User: My target is the Tetracyclin repressor-like C-terminal domain-containing protein.

Target sequence: MCGGDTALVYAVGHAALQDPDLLQALRAALIEHEVKTIQAMVRRGVERGEVAADNPAVEFVPTQLIGAMRVRHLLEGRFADRDYLTRFLEASVFPALGLAP

Starting minibinder: MDEEDEDEFEELLRLIYDGWERDARQFIDLLIEMAKDGDPETREALREMAEQVREWAEQFAILIDIVLERDRQ

In silico complex, binder last:
């Protein structure tokens, strides 16, 4: 990469890559939305009387779901699809919350 | 099930997803722009990260659809 205009664009891009606070903030914003959605799902079950508000599994549901979505590719070389997520919810998450499959 | 409560829940999830999608699109656009001028190794790493973010968006949308289908039962 050479040239004045190219060097300027490269420097800006390079600085953003070397700014771990910026990249972490962008990543955190994505995770925050996922956690909020999962928390809303659990709160819905509590409001309906389907999930006990003091069920100890409630705290871990975001970790379970985000973990499953992020880790499947690492472990099995495939991204989580609808069938995988459905089976995961039914086998692990719903029973832990006391929900029927 | 109370139809009004179900509609409010669905609207909440869709609003959160819209925020996620907007932030993810901005993140992907930043990564692609940075990749234009990086060395080959940096460009490949940035491209791989952008692809992963696109896959995460699809997985998140699928999760929301599954939950909404169950909620309507």

Reply: Every structure and outcome I describe is a computed prediction, not a laboratory measurement.

User: What's the binding outcome of E33D+F60K in the binder?

Reply: No meaningful shift is predicted, so the starting design remains the running best. Binder position 33 hardly meets the target either way. F60 rests against target E34 and T37, while K60 keeps only E34. Lysine's long, positively charged side chain may suit that acidic neighbour enough to offset losing the ring.

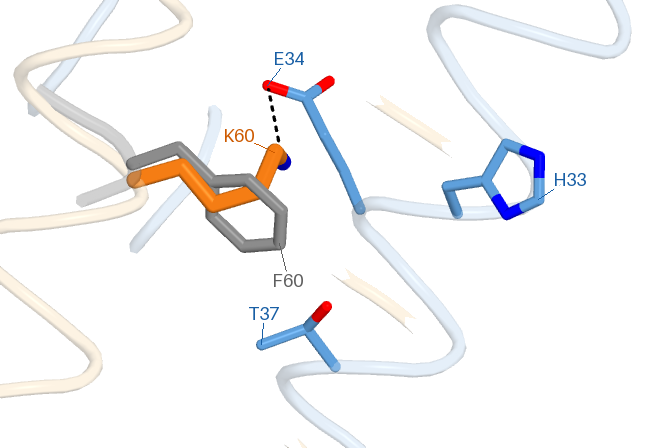
F60K beside target H33, E34 and T37, with the old side chain gray, the new one orange and target residues blue. In every panel, a dashed line is a polar contact in that particular model; the description keeps to bonds found in a majority of the models.

User: What's the verdict on I66F+V67Y?

Reply: Neutral. Predicted binding is unchanged, and neither mutation is kept. Binder position 66 trades target R82 and L85 for T86, L89 and F94. Y67 retains target M41 and adds R44, but binder F9 loses its contact with M41. The larger rings seem to redistribute the packing without a net gain.

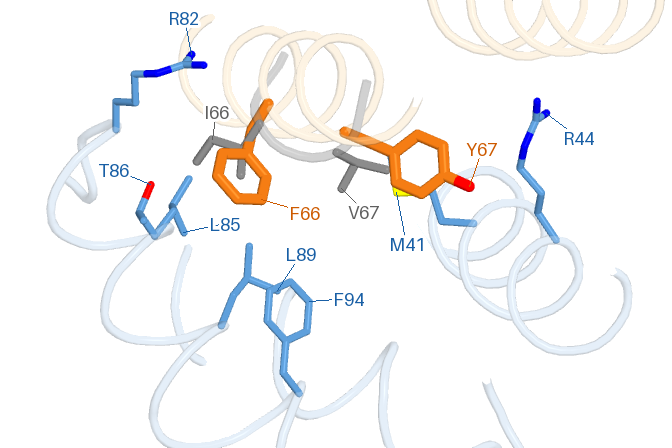
I66F+V67Y among target M41, R44, R82, L85, T86, L89 and F94.

User: I'm deciding whether to order G38M+I62Q. Does it bind better or worse than the running best?

Reply: Worse; predicted binding drops. Binder G38 sits in a loop without steady target contact, while I62, on helix 2, lies against target R82 and L85. A polar glutamine may suit that packing poorly, but the design cannot be placed reliably, and either mutation could be responsible.

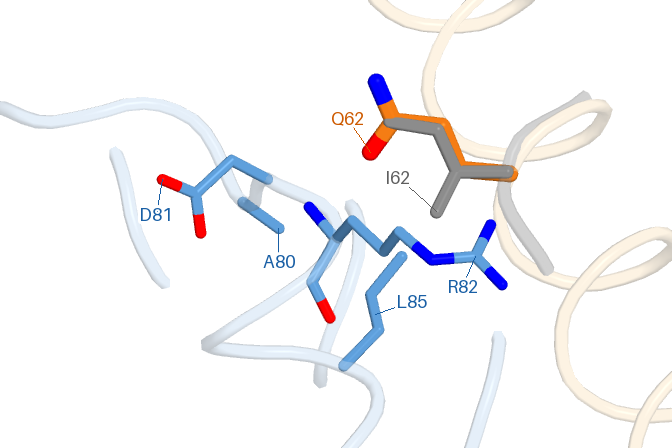
I62Q near target A80, D81, R82 and L85.

User: What's the binding outcome of F9L+L46I?

Reply: A predicted reduction. Binder F9, on helix 1, covers target A40, M41 and R44, whereas L46 only grazes target L17. Leucine may be too small to replace the ring, though there is no dependable model of the new complex to check this against.

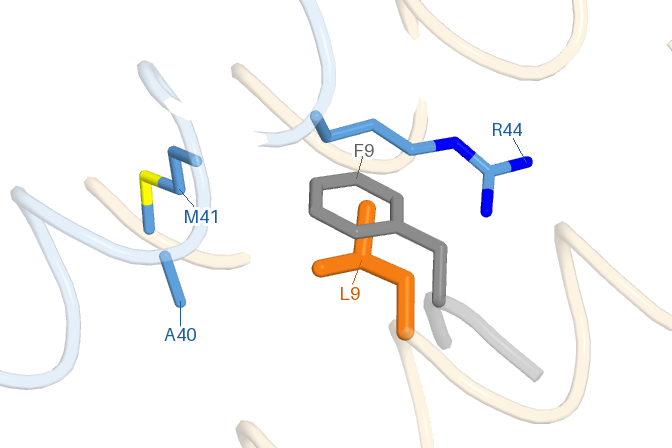
F9L beside target A40, M41 and R44.

User: What's the verdict on M34F+W56Q?

Reply: Unfavourable, with weaker binding expected. Binder M34 contacts target G13 and L17, and W56 leans on target R70. How the new design sits is uncertain. A rigid ring may fit less well than flexible methionine, or glutamine may lack the broad face that tryptophan offers an arginine.

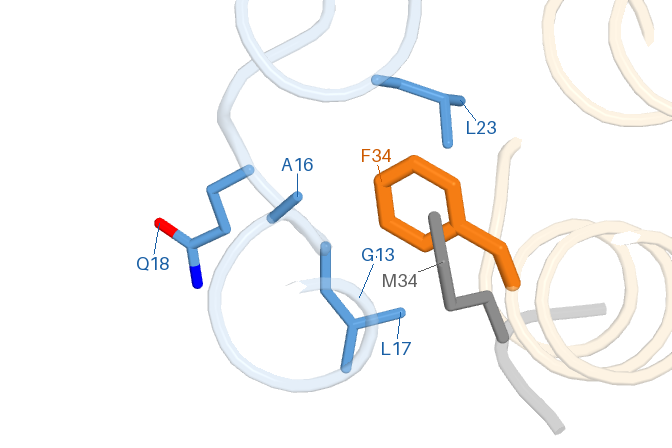
M34F near target G13, L17 and L23.

User: Would L63E+D65E bind better or worse than the running best?

Reply: Much worse; predicted binding drops sharply. Binder L63 nestles among target M41, L65, M69 and L89, and D65 forms a salt bridge with target R82. No reliable arrangement emerges for this design. D65E preserves its charge, so putting an acid into the hydrophobic patch is the likelier cause.

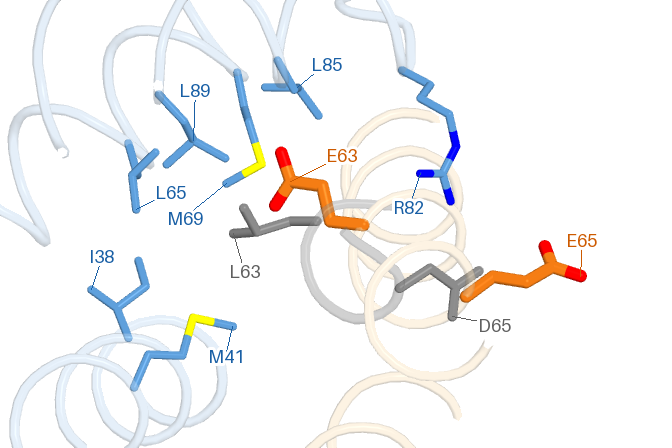
L63E+D65E laid onto the earlier design's pose, with target M41, L65, M69, R82 and L89.

User: What's the binding outcome of W20Y+Q52N?

Reply: A large predicted improvement, and this design becomes the running best. Like tryptophan, binder Y20 packs against target L30, H33 and E34 and hydrogen-bonds to E34, though the bond to the L30 backbone goes. N52 brushes target F79, where Q52 has no steady contact, and binder Q59 gains a hydrogen bond to the target's A80 backbone. The smaller side chains may let the helices settle better, but neither mutation can claim the credit alone.

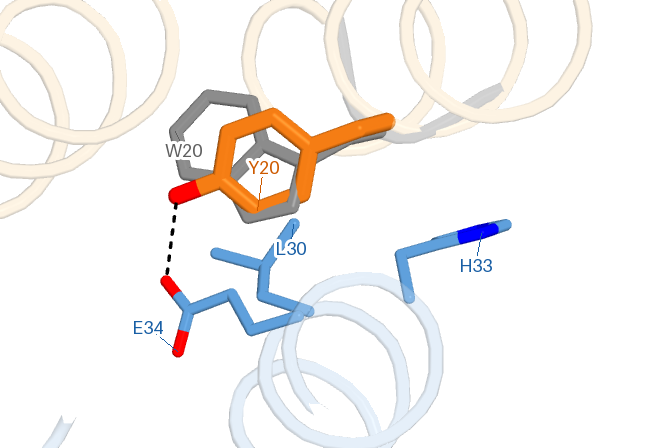
W20Y against target L30, H33 and E34.

User: What's the verdict on I16T+M34Y?

Reply: Strongly unfavourable, with far weaker predicted binding. In the running best, I16 touches target K36 and T37, and M34 touches target L17 and L23. The new contacts cannot be established. Both aromatics tried at binder position 34 appear in losing designs, which hints that rings fit badly there, although each comes with another mutation.

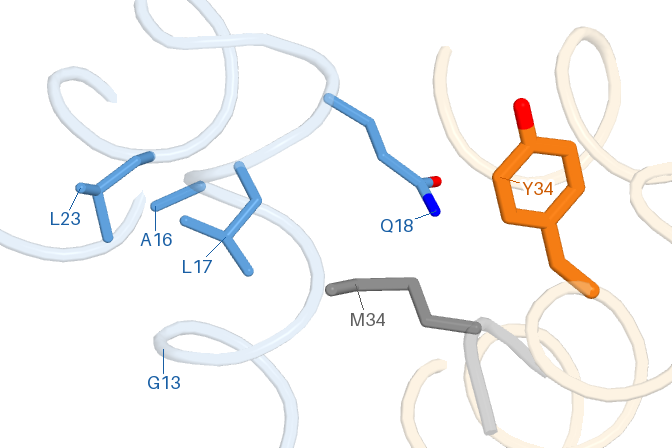
M34Y near target G13, L17 and L23.

User: I'm considering ordering D5N+G19N. Is it better or worse than the running best?

Reply: Neither; predicted binding is about the same, so these aren't carried forward. Binder D5 has a backbone hydrogen bond with target R44, which N5 merely skims. Position 19 only grazes target H33 as either glycine or asparagine. Both positions appear peripheral.

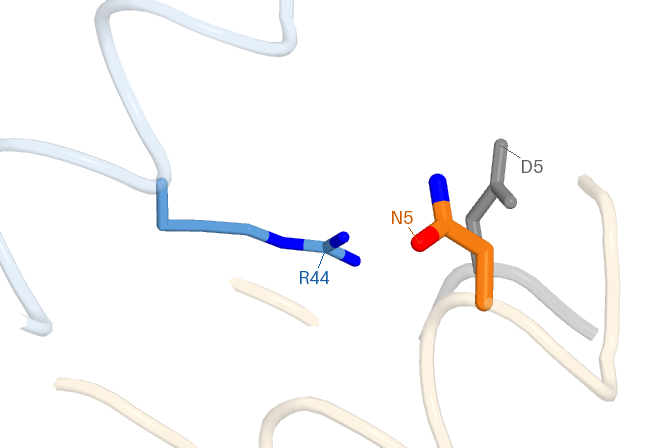
D5N beside target R44.

User: What's the binding outcome of D37Y+I66S?

Reply: A large predicted reduction. Binder D37 has no stable target partner in the running best, but I66 lies against target R82 and L85. Small, polar serine probably gives up that packing, though the design's placement is too uncertain to confirm it or to clear D37Y.

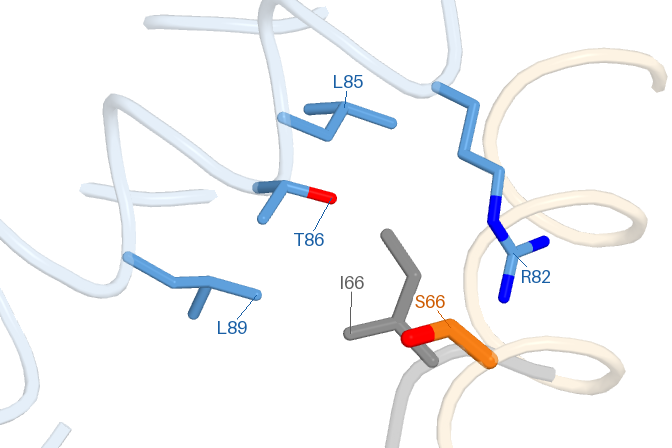
I66S laid onto the earlier design's pose, with target R82, L85, T86 and L89.

User: What's the verdict on M34R+M49F?

Reply: Favourable: modelled binding improves, and both mutations join the running best. Where binder M34 contacts target L17 and L23, R34 forms a salt bridge with target D19 and rests on L22. Arginine plausibly suits this spot by pairing a charged tip with a long stem. Binder F27 also gains target A25 and A29 while losing R27. Binder position 49 has no steady target contact before or after, but could contribute indirectly.

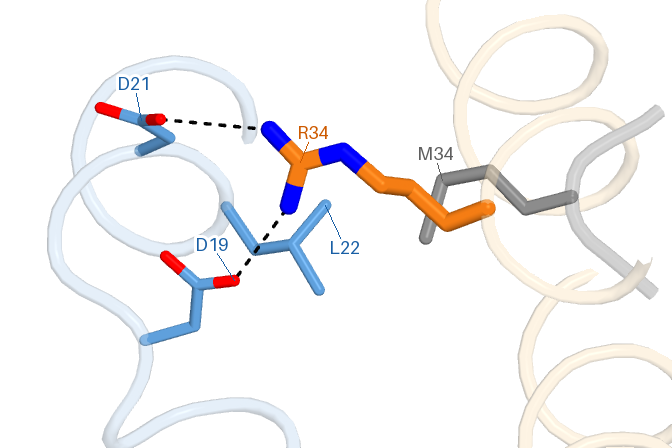
M34R with target D19, D21 and L22, the old binder laid onto the new pose.

User: Does I16Q+F49L bind better or worse than the running best?

Reply: Far better; predicted binding improves greatly, making this the running best. Binder I16 by now touches only target K36, whereas Q16 hydrogen-bonds to target T37. An amide seems a good match for that threonine's hydroxyl. L49 just reaches target V12, where F49 has no lasting contact. The new hydrogen bond is an attractive explanation, but the two mutations aren't tested apart.

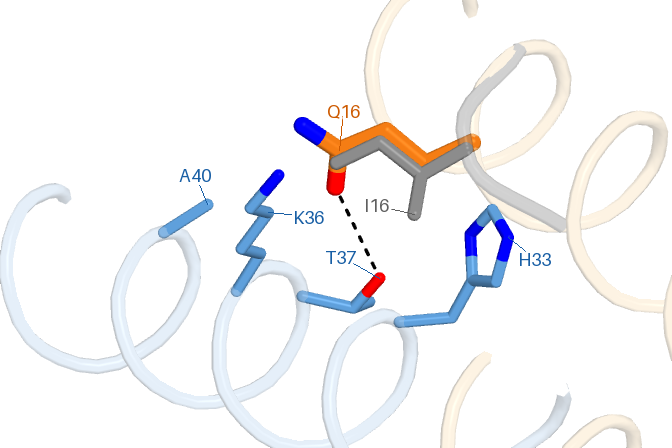
I16Q among target H33, K36, T37 and A40.

User: What's the binding outcome of F27Q+E48Q?

Reply: A steep reduction in predicted binding. Binder F27 spans target A25, L26, A29 and L30, but Q27 keeps only A29, and binder D23 loses its hold on target A29 and H33. Q48 picks up target A7, and binder E6 gains salt bridges to target R44 and R48. These apparently cannot make up for uncovering a hydrophobic patch.

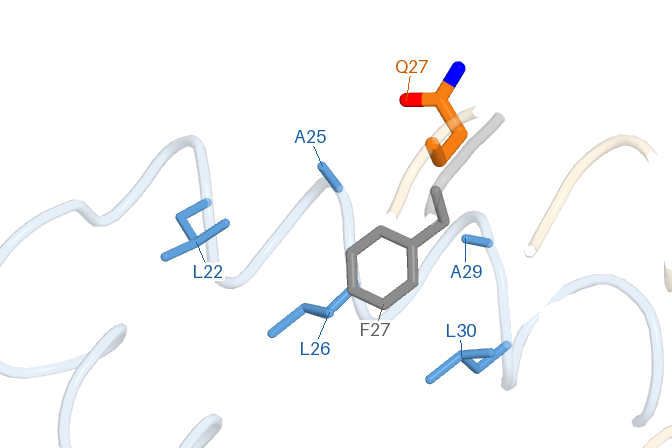
F27Q facing target A25, L26, A29 and L30.

User: What's the verdict on F9H+E55V?

Reply: Unfavourable, with weaker computed binding. Binder F9 contacts target M41 and R44, while H9 retains only R44, and binder L63 also loses M41. Position 55 stays against target F79 either way. Despite new salt bridges elsewhere, the more polar ring may leave the target's methionine poorly covered, although E55V could share the blame.

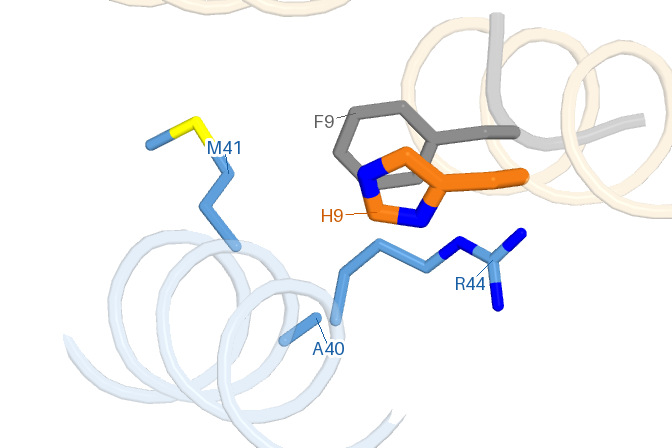
F9H beside target A40, M41 and R44.

User: If I order D23R+I66L, should I expect better or worse binding than the running best?

Reply: Worse; binding is predicted to drop. Binder R23 keeps aspartate's contacts with target A29 and H33, including the hydrogen bond to H33. L66 keeps target R82 and L85 and adds L89, so the local contacts don't explain the decline. Losses elsewhere may matter: binder F27 leaves target A29, I64 leaves target T37, and Q59 loses its hydrogen bond to the target's M69 backbone.

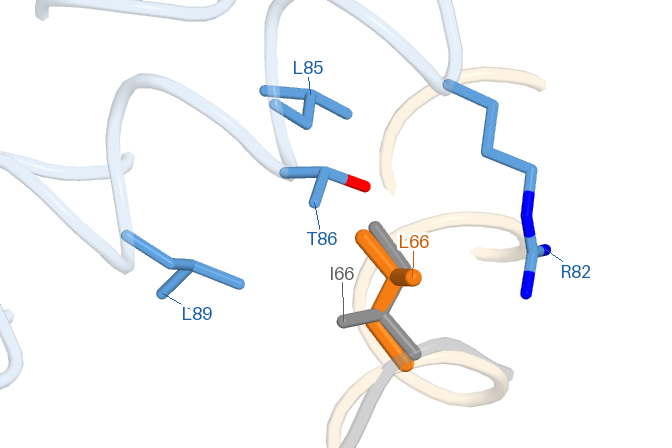
I66L among target R82, L85, T86 and L89.

User: What's the binding outcome of D23R+E55G?

Reply: A predicted reduction. Binder R23 again holds target A29 and H33. G55 has no side chain to lay against target F79 as E55 does, and binder N52 loses that ring too. Glycine may also destabilize helix 2. Still, D23R appears in both of these weaker designs and may carry its own cost.

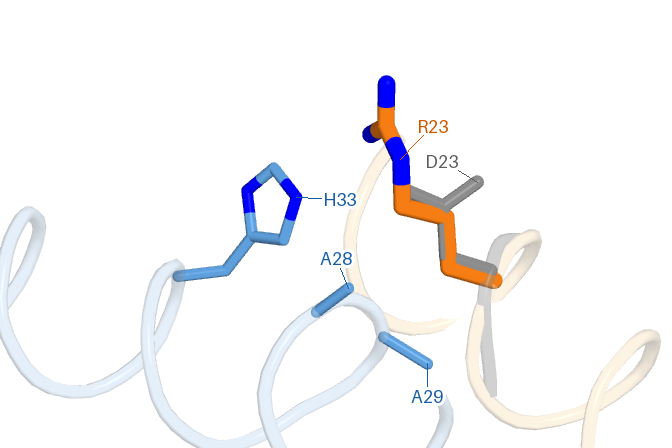
D23R near target A28, A29 and H33.

User: What's the verdict on Q16S+F60T?

Reply: Very unfavourable, with much weaker binding expected. Binder S16 preserves the hydrogen bond to target T37, which points suspicion at position 60. F60 fills the space by target E34, T37, I38 and M69, whereas T60 scarcely reaches E34 and M69. Binder Q59 also loses its bond to the target's A80 backbone. Since lysine is tolerated at 60 in an earlier design, threonine's short reach may matter more than the missing aromatic character.

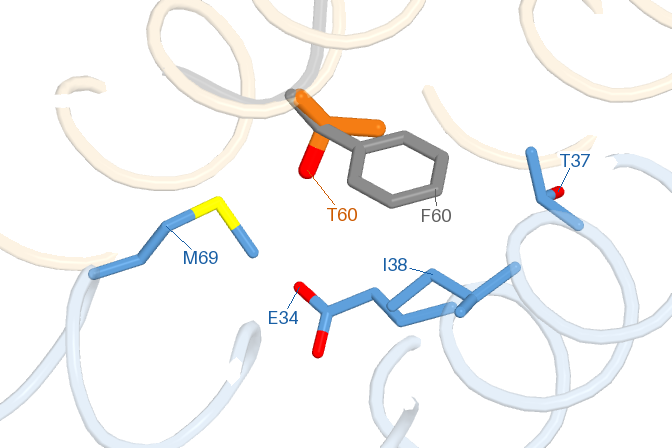
F60T among target E34, T37, I38 and M69.

User: I'm weighing F27I+I62V. Does it bind better or worse than the running best?

Reply: Worse; modelled binding falls. Binder I27 keeps target L26 and L30 but misses A25 and A29, suggesting that hydrophobicity without the ring's breadth is insufficient. V62 retains target R82 and L85, though with less bulk. Binder Q16 also switches its hydrogen bond from target T37 to H33, so the cause may be shared.

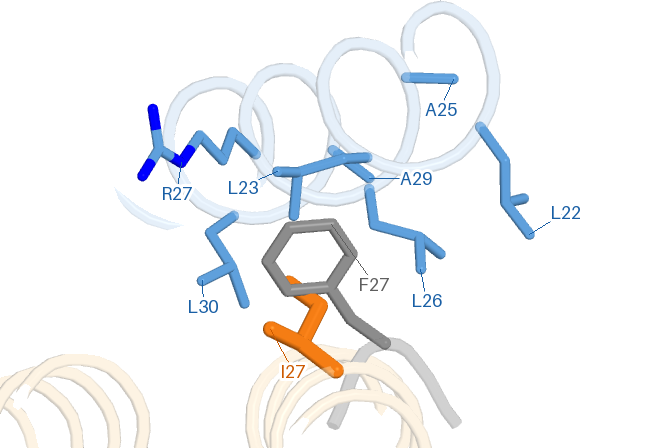
F27I facing target A25, L26, A29 and L30.

User: Which design is best overall?

Reply: The one carrying I16Q+W20Y+M34R+M49L+Q52N. It is predicted to bind far better than the start, and its interface is modelled with confidence.

Final sequence: MDEEDEDEFEELLRLQYDGYERDARQFIDLLIERAKDGDPETREALRELAENVREWAEQFAILIDIVLERDRQ

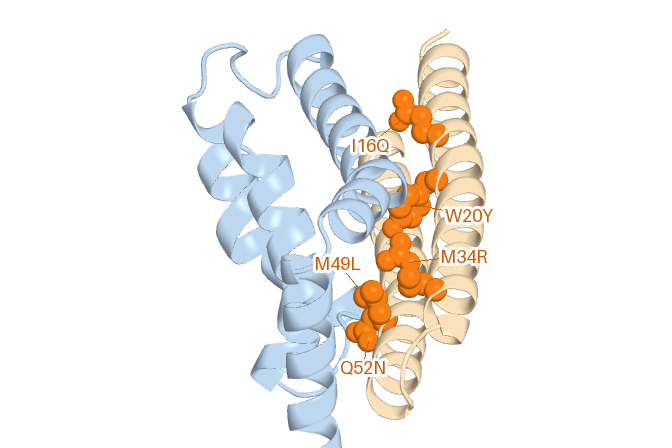
The whole final complex, with the target pale blue, the binder pale orange and side chains that differ from the start as orange spheres.

User: What does this target want from a binder?

Reply: The predictions favour broad hydrophobic coverage from both helices. On helix 1, that means phenylalanine at 9 for target M41, and at 27 for target A25, L26, A29 and L30. On helix 2, it means a large side chain at 60, leucine at 63 for target M41, L65, M69 and L89, and hydrophobic residues such as isoleucine at 62 and 66 for target R82 and L85.

Around that packing, they favour matched polar partners: binder Q16 with target T37, Y20 with target E34, R34 with target D19, and Q59 with the target backbone at M69 and A80.

They argue against an acid at binder position 63, smaller or more polar residues at 9, 27 and 62, and short polar ones at 60 and 66. Rings at 34, arginine at 23 and glycine at 55 also look unhelpful. Because every design pairs its mutations, each of these single-position preferences remains an inference.